# Nanobody mutations against a Chloroflexota histidine kinase

Target, a histidine kinase from Chloroflexota (possibly a single domain): MPNIDQATFDNLKQMSGEDFINELIDTCLEDAPKLVMELRAALAAQDSDSFRRAAHSLKSNAATFGALGVAELAKELETLGRENRLTDAGNRLTVLDEAVKSACSELRGLKS

Starting nanobody, numbered sequentially along its chain: EVQLVESGGGLVQAGGSLRLSCVASGILDDFSLVAWYRQPPGNERDWVATIFGRLTRYADSVKGRFTVSRDNAKNTLYLQMNSLEPEDTATYYCWDYHRDIWGQGTLVTVSS

In silico complex, binder last:
């Protein structure tokens, strides 16, 4: 399965045009790793609200670009934050970090 | 379910200013791709401006006169319209890309 859903990405590209799509991709490449770092910091601090908000933001960002696997992992983390269950995170942040890196690599290749 | 509600429209003299608001009933943050459109009387709906995080993009006809912004704490999108012209007369709509939802619109009338 590709890390980026082609139909979702093509729809974003059609709406944004050639010039703007590259700027949108660059923003995602900058922001997604920062959101993973925010999740790690919130987990270390046992800050469920910050964890939930960062997970929500990553879910929205990933869904916009078609990184649906990342979006699904982020949705699970958002639920843990909402339910104040950060201790149940397990290895999800490690899996998420790997998924984000793979999705970002694919997005970088989609720039024109 | 999330709803968008526009407000701030009205009658204004040419050269004047208005600020439109679009309030969402759900989260509207830097990772939400949102846009303003307008529909002049008897015409098709035209794109006006888009905001995604720190990125903004404007139609040529409004560039330099209109500014889109967002208040994440209030889940509100703004459109500041300056140097209004009669050709800016339209019903203005906000649109959430990811959710594919529109507000009901707010009418702006610019008199000469």
């Amino acid at each position: 399965m590709p890390n980026i859903d082609q139909a979702t990405f093509d729809n974003l590209k059609q709406m944004s045009g050639e010039d703007f799509i590259n700027e949108l991709i660059d923003t995602c490449l900058e922001d997604a790793p920062k959101l993973v770092m925010e999740l790690r910091a919130a987990l270390a601090a046992q800050d469920s609200d910050s964890f939930r908000r960062a997970a929500h933001s990553l879910k929205s960002n990933a869904a916009t670009f078609g990184a649906l696997g990342v979006a699904e992992l982020a949705k699970e983390l958002e639920t843990l934050g909402r339910e104040n269950r950060l201790t149940d995170a397990g290895n999800r942040l490690t899996v998420l970090d790997e998924a984000v890196k793979s999705a970002c690599s694919e997005l970088r290749g989609l720039k024109s | 379910e999330v709803q968008l509600v526009e407000s701030g429209g009205g009658l204004v003299q040419a050269g004047g200013s208005l600020r439109l608001s679009c309030v969402a009933s759900g989260i509207l943050d830097d990772f939400s791709l949102v846009a303003w459109y307008r529909q002049p009387p008897g015409n098709e709906r035209d794109w006006v401006a888009t905001i995604f995080g720190r990125l903004t993009r404007y139609a040529d006809s409004v560039k330099g006169r209109f500014t889109v912004s967002r208040d994440n704490a209030k889940n509100t999108l703004y459109l500041q319209m300056n140097s209004l012209e009669p050709e800016d007369t339209a019903t203005y709509y906000c649109w959430d890309y990811h959710r594919d939802i529109w507000g009901q619109g707010t009418l702006v009338t610019v008199s000469s």

All structures and binding outcomes here are computed from models of the target with its binder, not measured.

Candidate 1. The nanobody mutation p.Arg57Leu is predicted to diminish binding. In CDR2, Arg57 hydrogen-bonds to the backbone of target Ser16 and rests against target Phe20. Leucine is shorter and its side chain cannot donate that bond, which may explain the loss, although the mutant cannot be placed reliably. The starting design remains the running best.

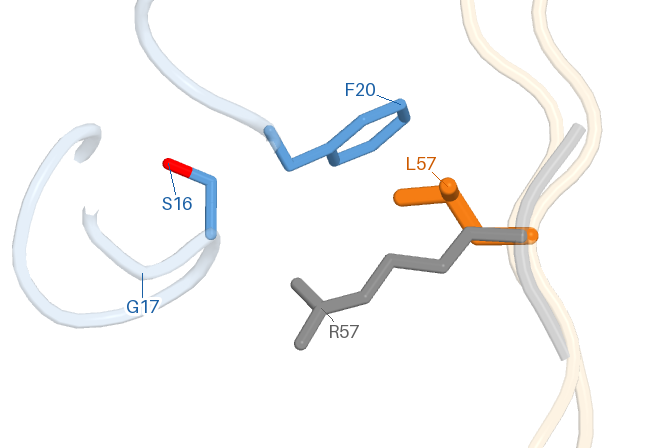
p.Arg57Leu overlaid on the earlier pose near target Ser16, Gly17 and Phe20, with the old side chain gray, the new one orange and target residues blue. Throughout, dashed lines are the polar contacts of just the one model drawn; only those that persist from model to model count as bonds in the text.

Candidate 2. With p.Phe52Leu, also in CDR2, predicted binding is essentially unchanged. Phenylalanine lies against target Leu24, Thr27 and Phe65, whereas leucine reaches only Leu24. A smaller hydrophobic group apparently suffices here, but offers no advantage, so Phe52 stays.

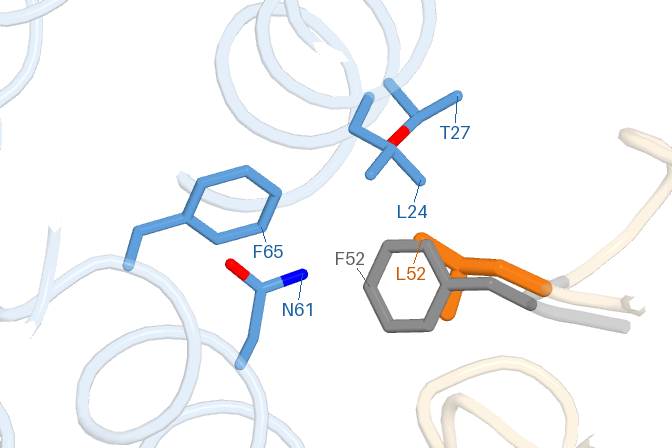
p.Phe52Leu among target Leu24, Thr27, Asn61 and Phe65.

Candidate 3. Reversing a CDR3 charge with p.Arg99Glu makes no appreciable difference to predicted binding. Neither side chain touches the target consistently, which probably explains the tolerance. The mutation is not kept.

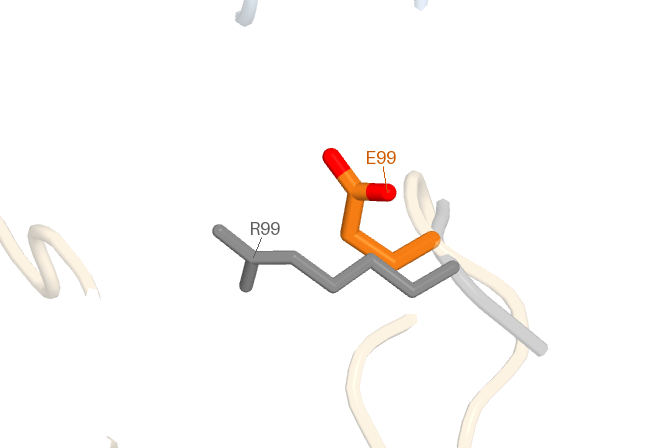
p.Arg99Glu, with no target residue close enough to draw.

Candidate 4. The CDR2 mutation p.Leu55His is predicted to diminish binding. Leucine nestles against Phe20, Glu23 and Leu24 on a target helix. A polar imidazole plausibly suits this largely hydrophobic patch less well, but no dependable pose is available to confirm that. Leu55 is retained.

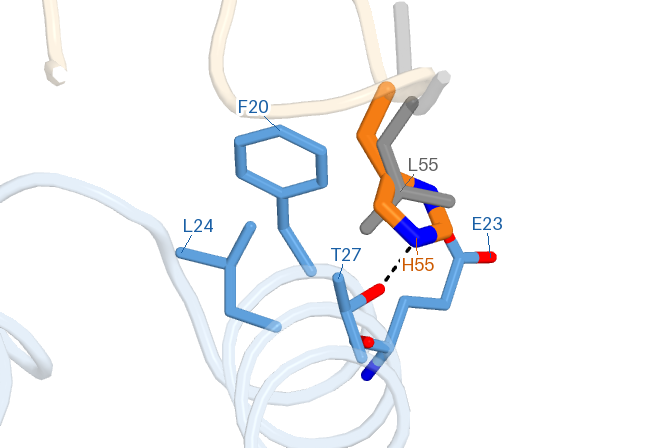
p.Leu55His beside target Phe20, Glu23, Leu24 and Thr27.

Candidate 5. For p.Arg57Thr, the prediction is diminished binding. The mutant's placement is uncertain, but threonine is probably too short to replace arginine's contacts with target Ser16 and Phe20. Since neither a hydrophobic nor a small polar substitute serves, arginine's reach may be what matters, and it stays.

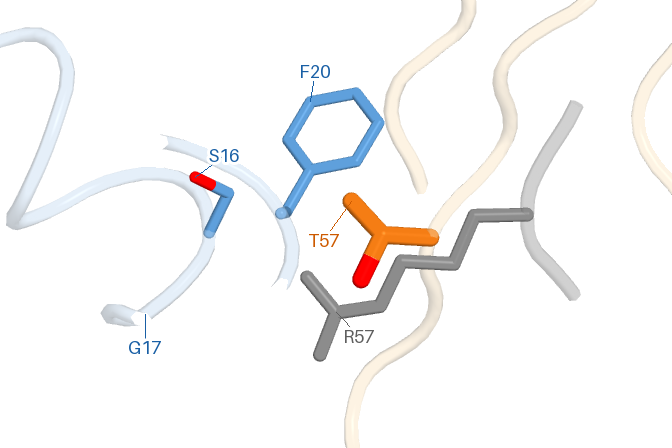
p.Arg57Thr near target Ser16, Gly17 and Phe20.

Candidate 6. Adding a side chain to CDR2 with p.Gly53Ser is predicted to boost binding. Glycine has no lasting contact, while serine hydrogen-bonds to target Asp31. A hydroxyl is a good donor to a carboxylate and needs little room, which likely accounts for the gain. This candidate becomes the running best.

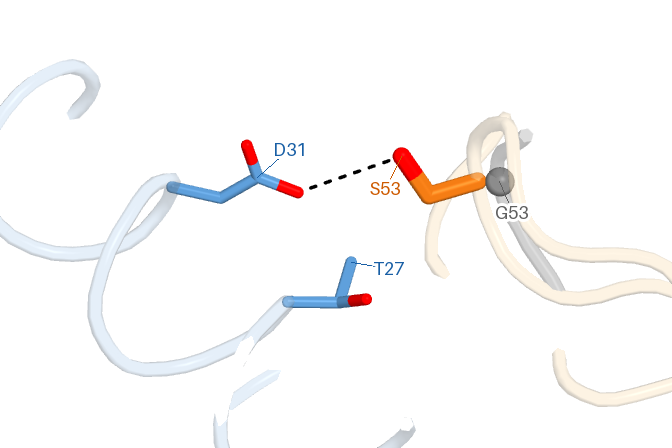
p.Gly53Ser beside target Thr27 and Asp31.

Candidate 7. In CDR1, p.Ser32Asn leaves predicted binding about where it was. Serine has no regular partner, and asparagine only grazes target Ser60. Meanwhile, nanobody Phe52 loses touch with target Thr27. Neither shift seems to count for much, and Ser32 remains.

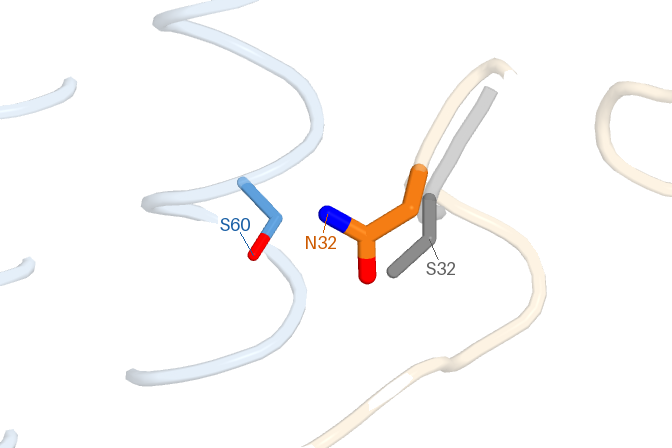
p.Ser32Asn next to target Ser60.

Candidate 8. A boost in binding is predicted for p.Phe52Tyr. The ring keeps its contacts with target Leu24, Thr27 and Phe65, and the added hydroxyl hydrogen-bonds to target Asn61. Nanobody Leu33 also gains contact with target Thr64. The benefit likely comes from satisfying a polar neighbor without sacrificing packing. Tyr52 joins Ser53 in the running best.

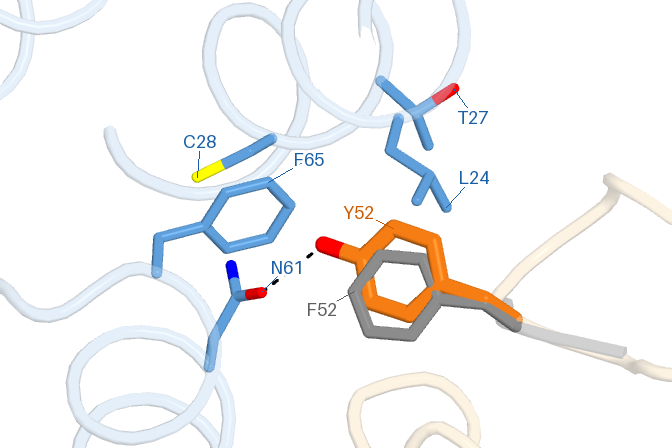
p.Phe52Tyr among target Leu24, Thr27, Cys28, Asn61 and Phe65.

Candidate 9. The same substitution in CDR1, p.Phe31Tyr, has a neutral predicted effect on binding. Both rings sit against target Asp31, Leu35, Ser57 and Asn61, and tyrosine adds a hydrogen bond to that aspartate. The new bond may merely repay the cost of stripping water from its partners. Nanobody Phe31 stays.

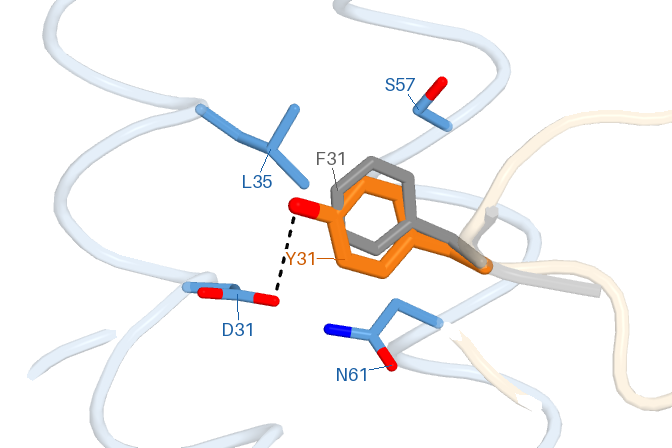
p.Phe31Tyr among target Asp31, Leu35, Ser57 and Asn61.

Candidate 10. Predicted binding holds steady with the CDR3 mutation p.Tyr97Asn. Tyrosine hydrogen-bonds to target Asn11 and the Leu12 backbone, and leans on Leu12, Met15 and Thr64. Asparagine only brushes Asn11, Leu12 and Thr64. CDR1 may compensate: its Asp29 switches hydrogen-bond partner from target Ser57 to His56, while its Phe31 meets target Ser60 and bonds through its backbone to target Thr64. Tyr97 is kept.

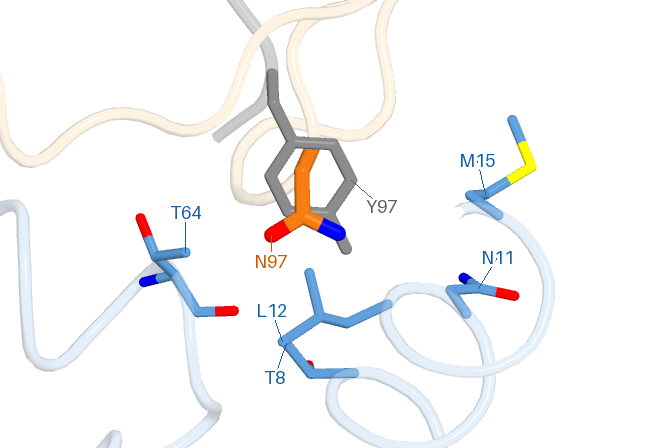
p.Tyr97Asn near target Thr8, Asn11, Leu12, Met15 and Thr64.

Candidate 11. Enlarging the ring with p.Tyr52Trp is predicted to diminish binding. Tryptophan retains target Leu24, Thr27 and Phe65 and also touches Cys28 and Asn61, but the hydrogen bond to Asn61 disappears. Nanobody Leu33 loses target Leu24 as well. Extra bulk seems a poor trade for a well-placed hydroxyl, so Tyr52 remains.

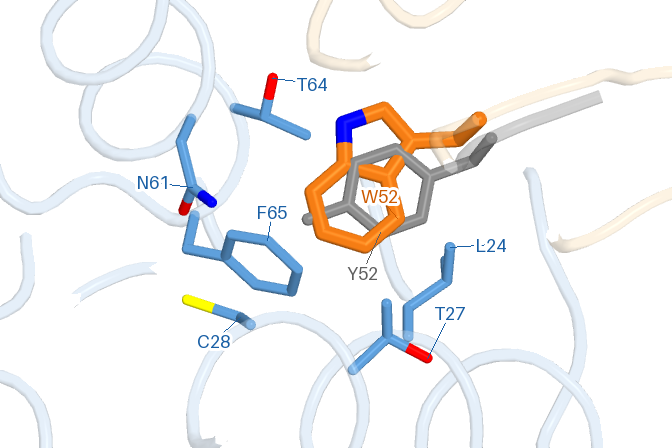
p.Tyr52Trp among target Leu24, Thr27, Cys28, Asn61, Thr64 and Phe65.

Candidate 12. In CDR3, p.His98Lys diminishes predicted binding. Histidine lies against target Ser60 in the running best; lysine hydrogen-bonds to it and touches target Ala63. Nanobody Asp29 exchanges its bond to target Ser57 for bonds to His56 and Ser60. Nanobody Phe31 gains target Ser60, and Leu33 loses target Leu24. The contacts give no clear explanation, though a charge without an acidic partner may be costly. His98 stays.

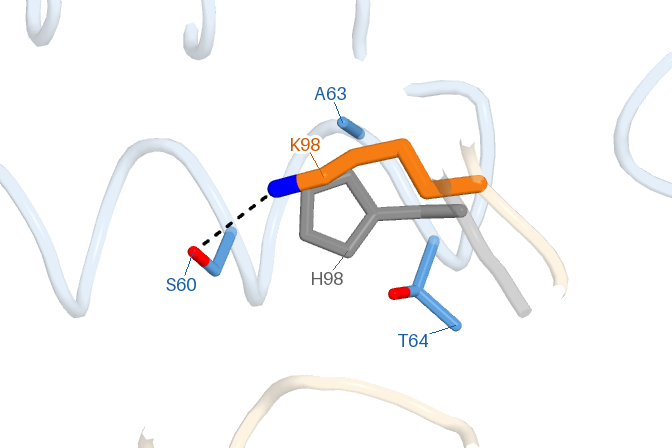
p.His98Lys beside target Ser60, Ala63 and Thr64.

Candidate 13. The CDR2 charge reversal p.Arg54Glu is predicted to diminish binding sharply. Arginine forms salt bridges with target Glu30 and Asp31, while glutamate holds no stable contact. Attraction probably gives way to repulsion at this acidic patch, in contrast to the harmless reversal at nanobody position 99. Arg54 is retained.

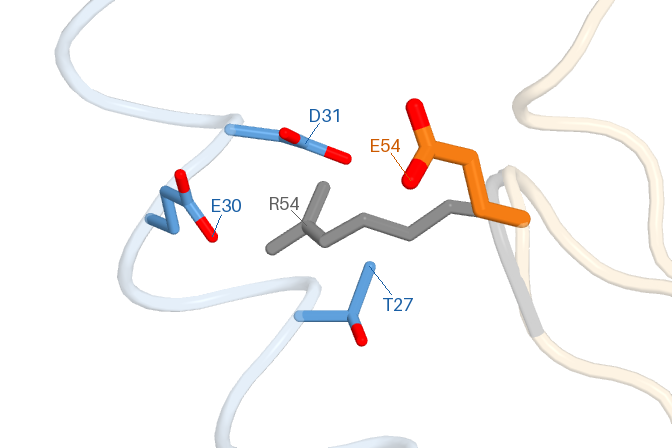
p.Arg54Glu near target Thr27, Glu30 and Asp31.

Candidate 14. With p.Tyr52Arg, binding is predicted to diminish. Like tyrosine, arginine touches target Leu24 and Phe65 and hydrogen-bonds to Asn61; it adds a hydrogen bond to Thr27 and a salt bridge to Asp31. However, nanobody Ser53 loses its bond to that aspartate, and Leu33 loses target Thr64. Arginine may be competing with Ser53 while bringing charge into a hydrophobic site. The running best keeps Tyr52.

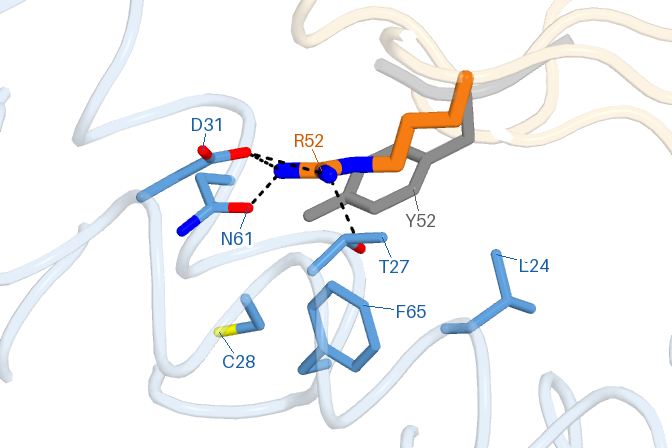
p.Tyr52Arg among target Leu24, Thr27, Cys28, Asp31, Asn61 and Phe65.

Candidate 15. The mutation p.His98Leu is predicted to boost binding. Leucine preserves histidine's contact with target Ser60 and extends to Ala63, although nanobody Leu33 loses target Thr64. Lysine also reaches Ala63, so the advantage more likely lies in covering these small helix residues with an uncharged, hydrophobic group. Leu98 is carried into the running best.

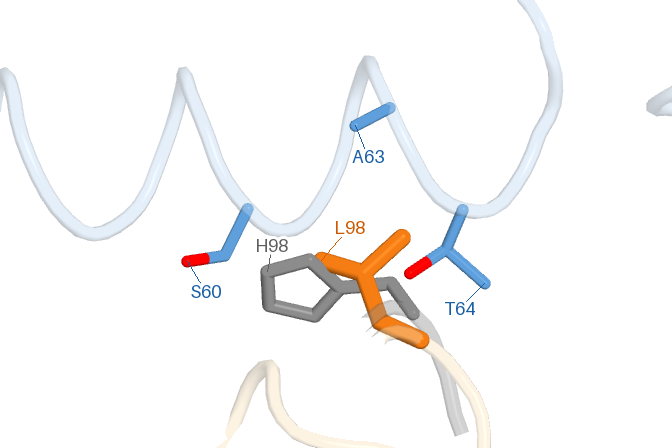
p.His98Leu beside target Ser60, Ala63 and Thr64.

Candidate 16. Repeated with Tyr52 and Leu98 in place, p.Ser32Asn leaves predicted binding largely unaltered. Serine still lacks a consistent contact, and asparagine again just skims target Ser60, apparently too lightly to help. Ser32 stays.

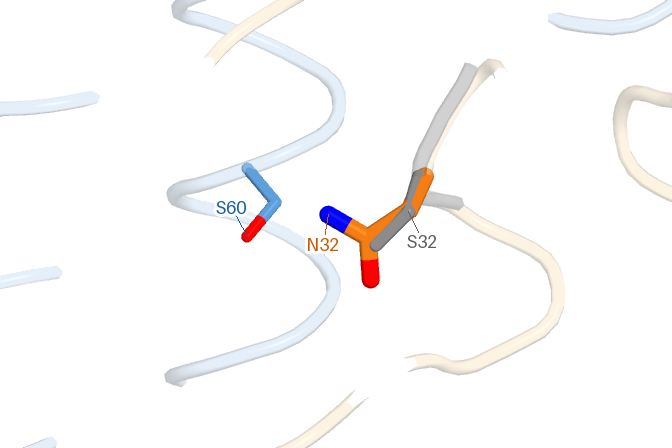
p.Ser32Asn alongside target Ser60.

Candidate 17. For p.Trp95Val in CDR3, the prediction is greatly diminished binding. Tryptophan presses against target Met15, whereas valine makes no sustained contact. Nanobody Leu33 also loses target Met15 and Leu24, and Tyr97 loses target Thr64. These wider losses suggest that the large indole supports a whole hydrophobic cluster. Trp95 is kept.

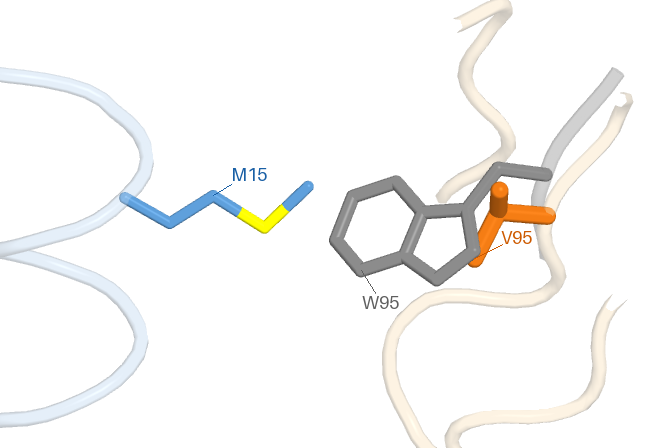
p.Trp95Val near target Met15.

Candidate 18. Trimming a CDR1 side chain with p.Val34Ala is predicted to boost binding. Neither residue contacts the target steadily, but the loop's contacts shift. Nanobody Asp29 replaces Ile27 against target His56, Asp30 takes over Asp29's hydrogen bond to target Ser57, Ser32 meets target Ser60, and Phe31 leaves target Asp31. The effect is presumably indirect, with the smaller residue letting the loop settle differently. Ala34 enters the running best.

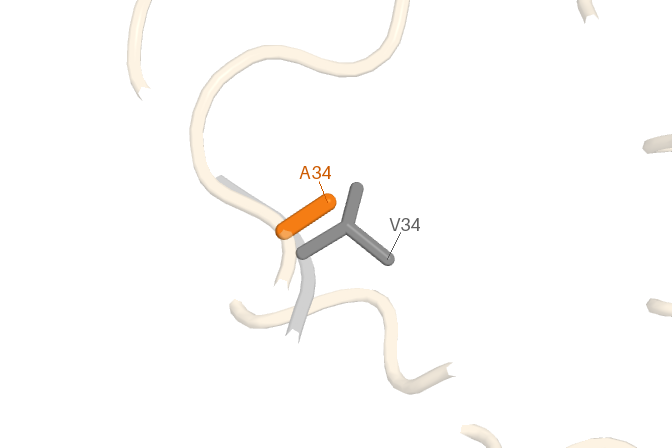
p.Val34Ala, with no target residue near enough to show.

The best design overall carries p.Val34Ala/p.Phe52Tyr/p.Gly53Ser/p.His98Leu. It has a confidently modeled interface and is predicted to bind far better than the starting nanobody.

Final sequence: EVQLVESGGGLVQAGGSLRLSCVASGILDDFSLAAWYRQPPGNERDWVATIYSRLTRYADSVKGRFTVSRDNAKNTLYLQMNSLEPEDTATYYCWDYLRDIWGQGTLVTVSS

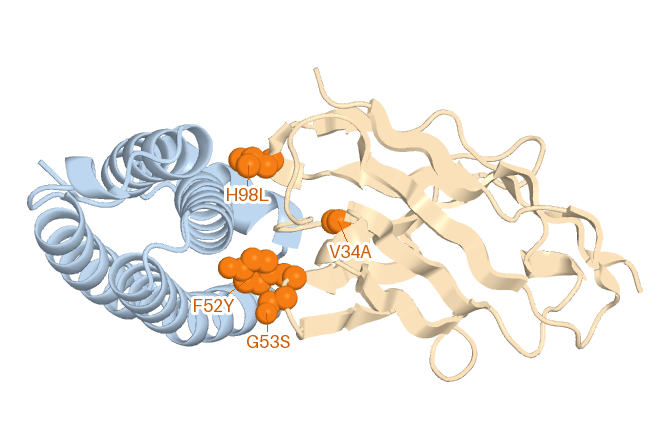
The final complex, with the target pale blue, the nanobody pale orange and the mutated side chains as orange spheres.

Against this target, the predictions favor hydrophobic coverage of the helices with polar partners at its edges. In the nanobody, that means a large ring at Trp95, joining Leu33 against target Met15, and nonpolar Leu55 and long Arg57 around target Phe20. Position 52 does best with tyrosine, which covers target Leu24 and Phe65 while bonding to Asn61. The acidic target pair Glu30 and Asp31 calls for a positive charge at nanobody position 54 and a small donor at 53, while target Ser60 and Ala63 suit leucine at 98.

Alanine at nanobody position 34 is favored, with CDR1 arranged so that its Asp29 forms a salt bridge to target Arg52, its Asp30 bonds to target Ser57, and its Ser32 bonds to target Asn61 and Thr64. Nanobody positions 31, 32, 97 and 99 tolerate the substitutions tried. Above all, the predictions argue against a negative charge at 54 or a small residue at 95. They also disfavor histidine at 55, shorter side chains at 57, tryptophan or arginine at 52, and lysine at 98.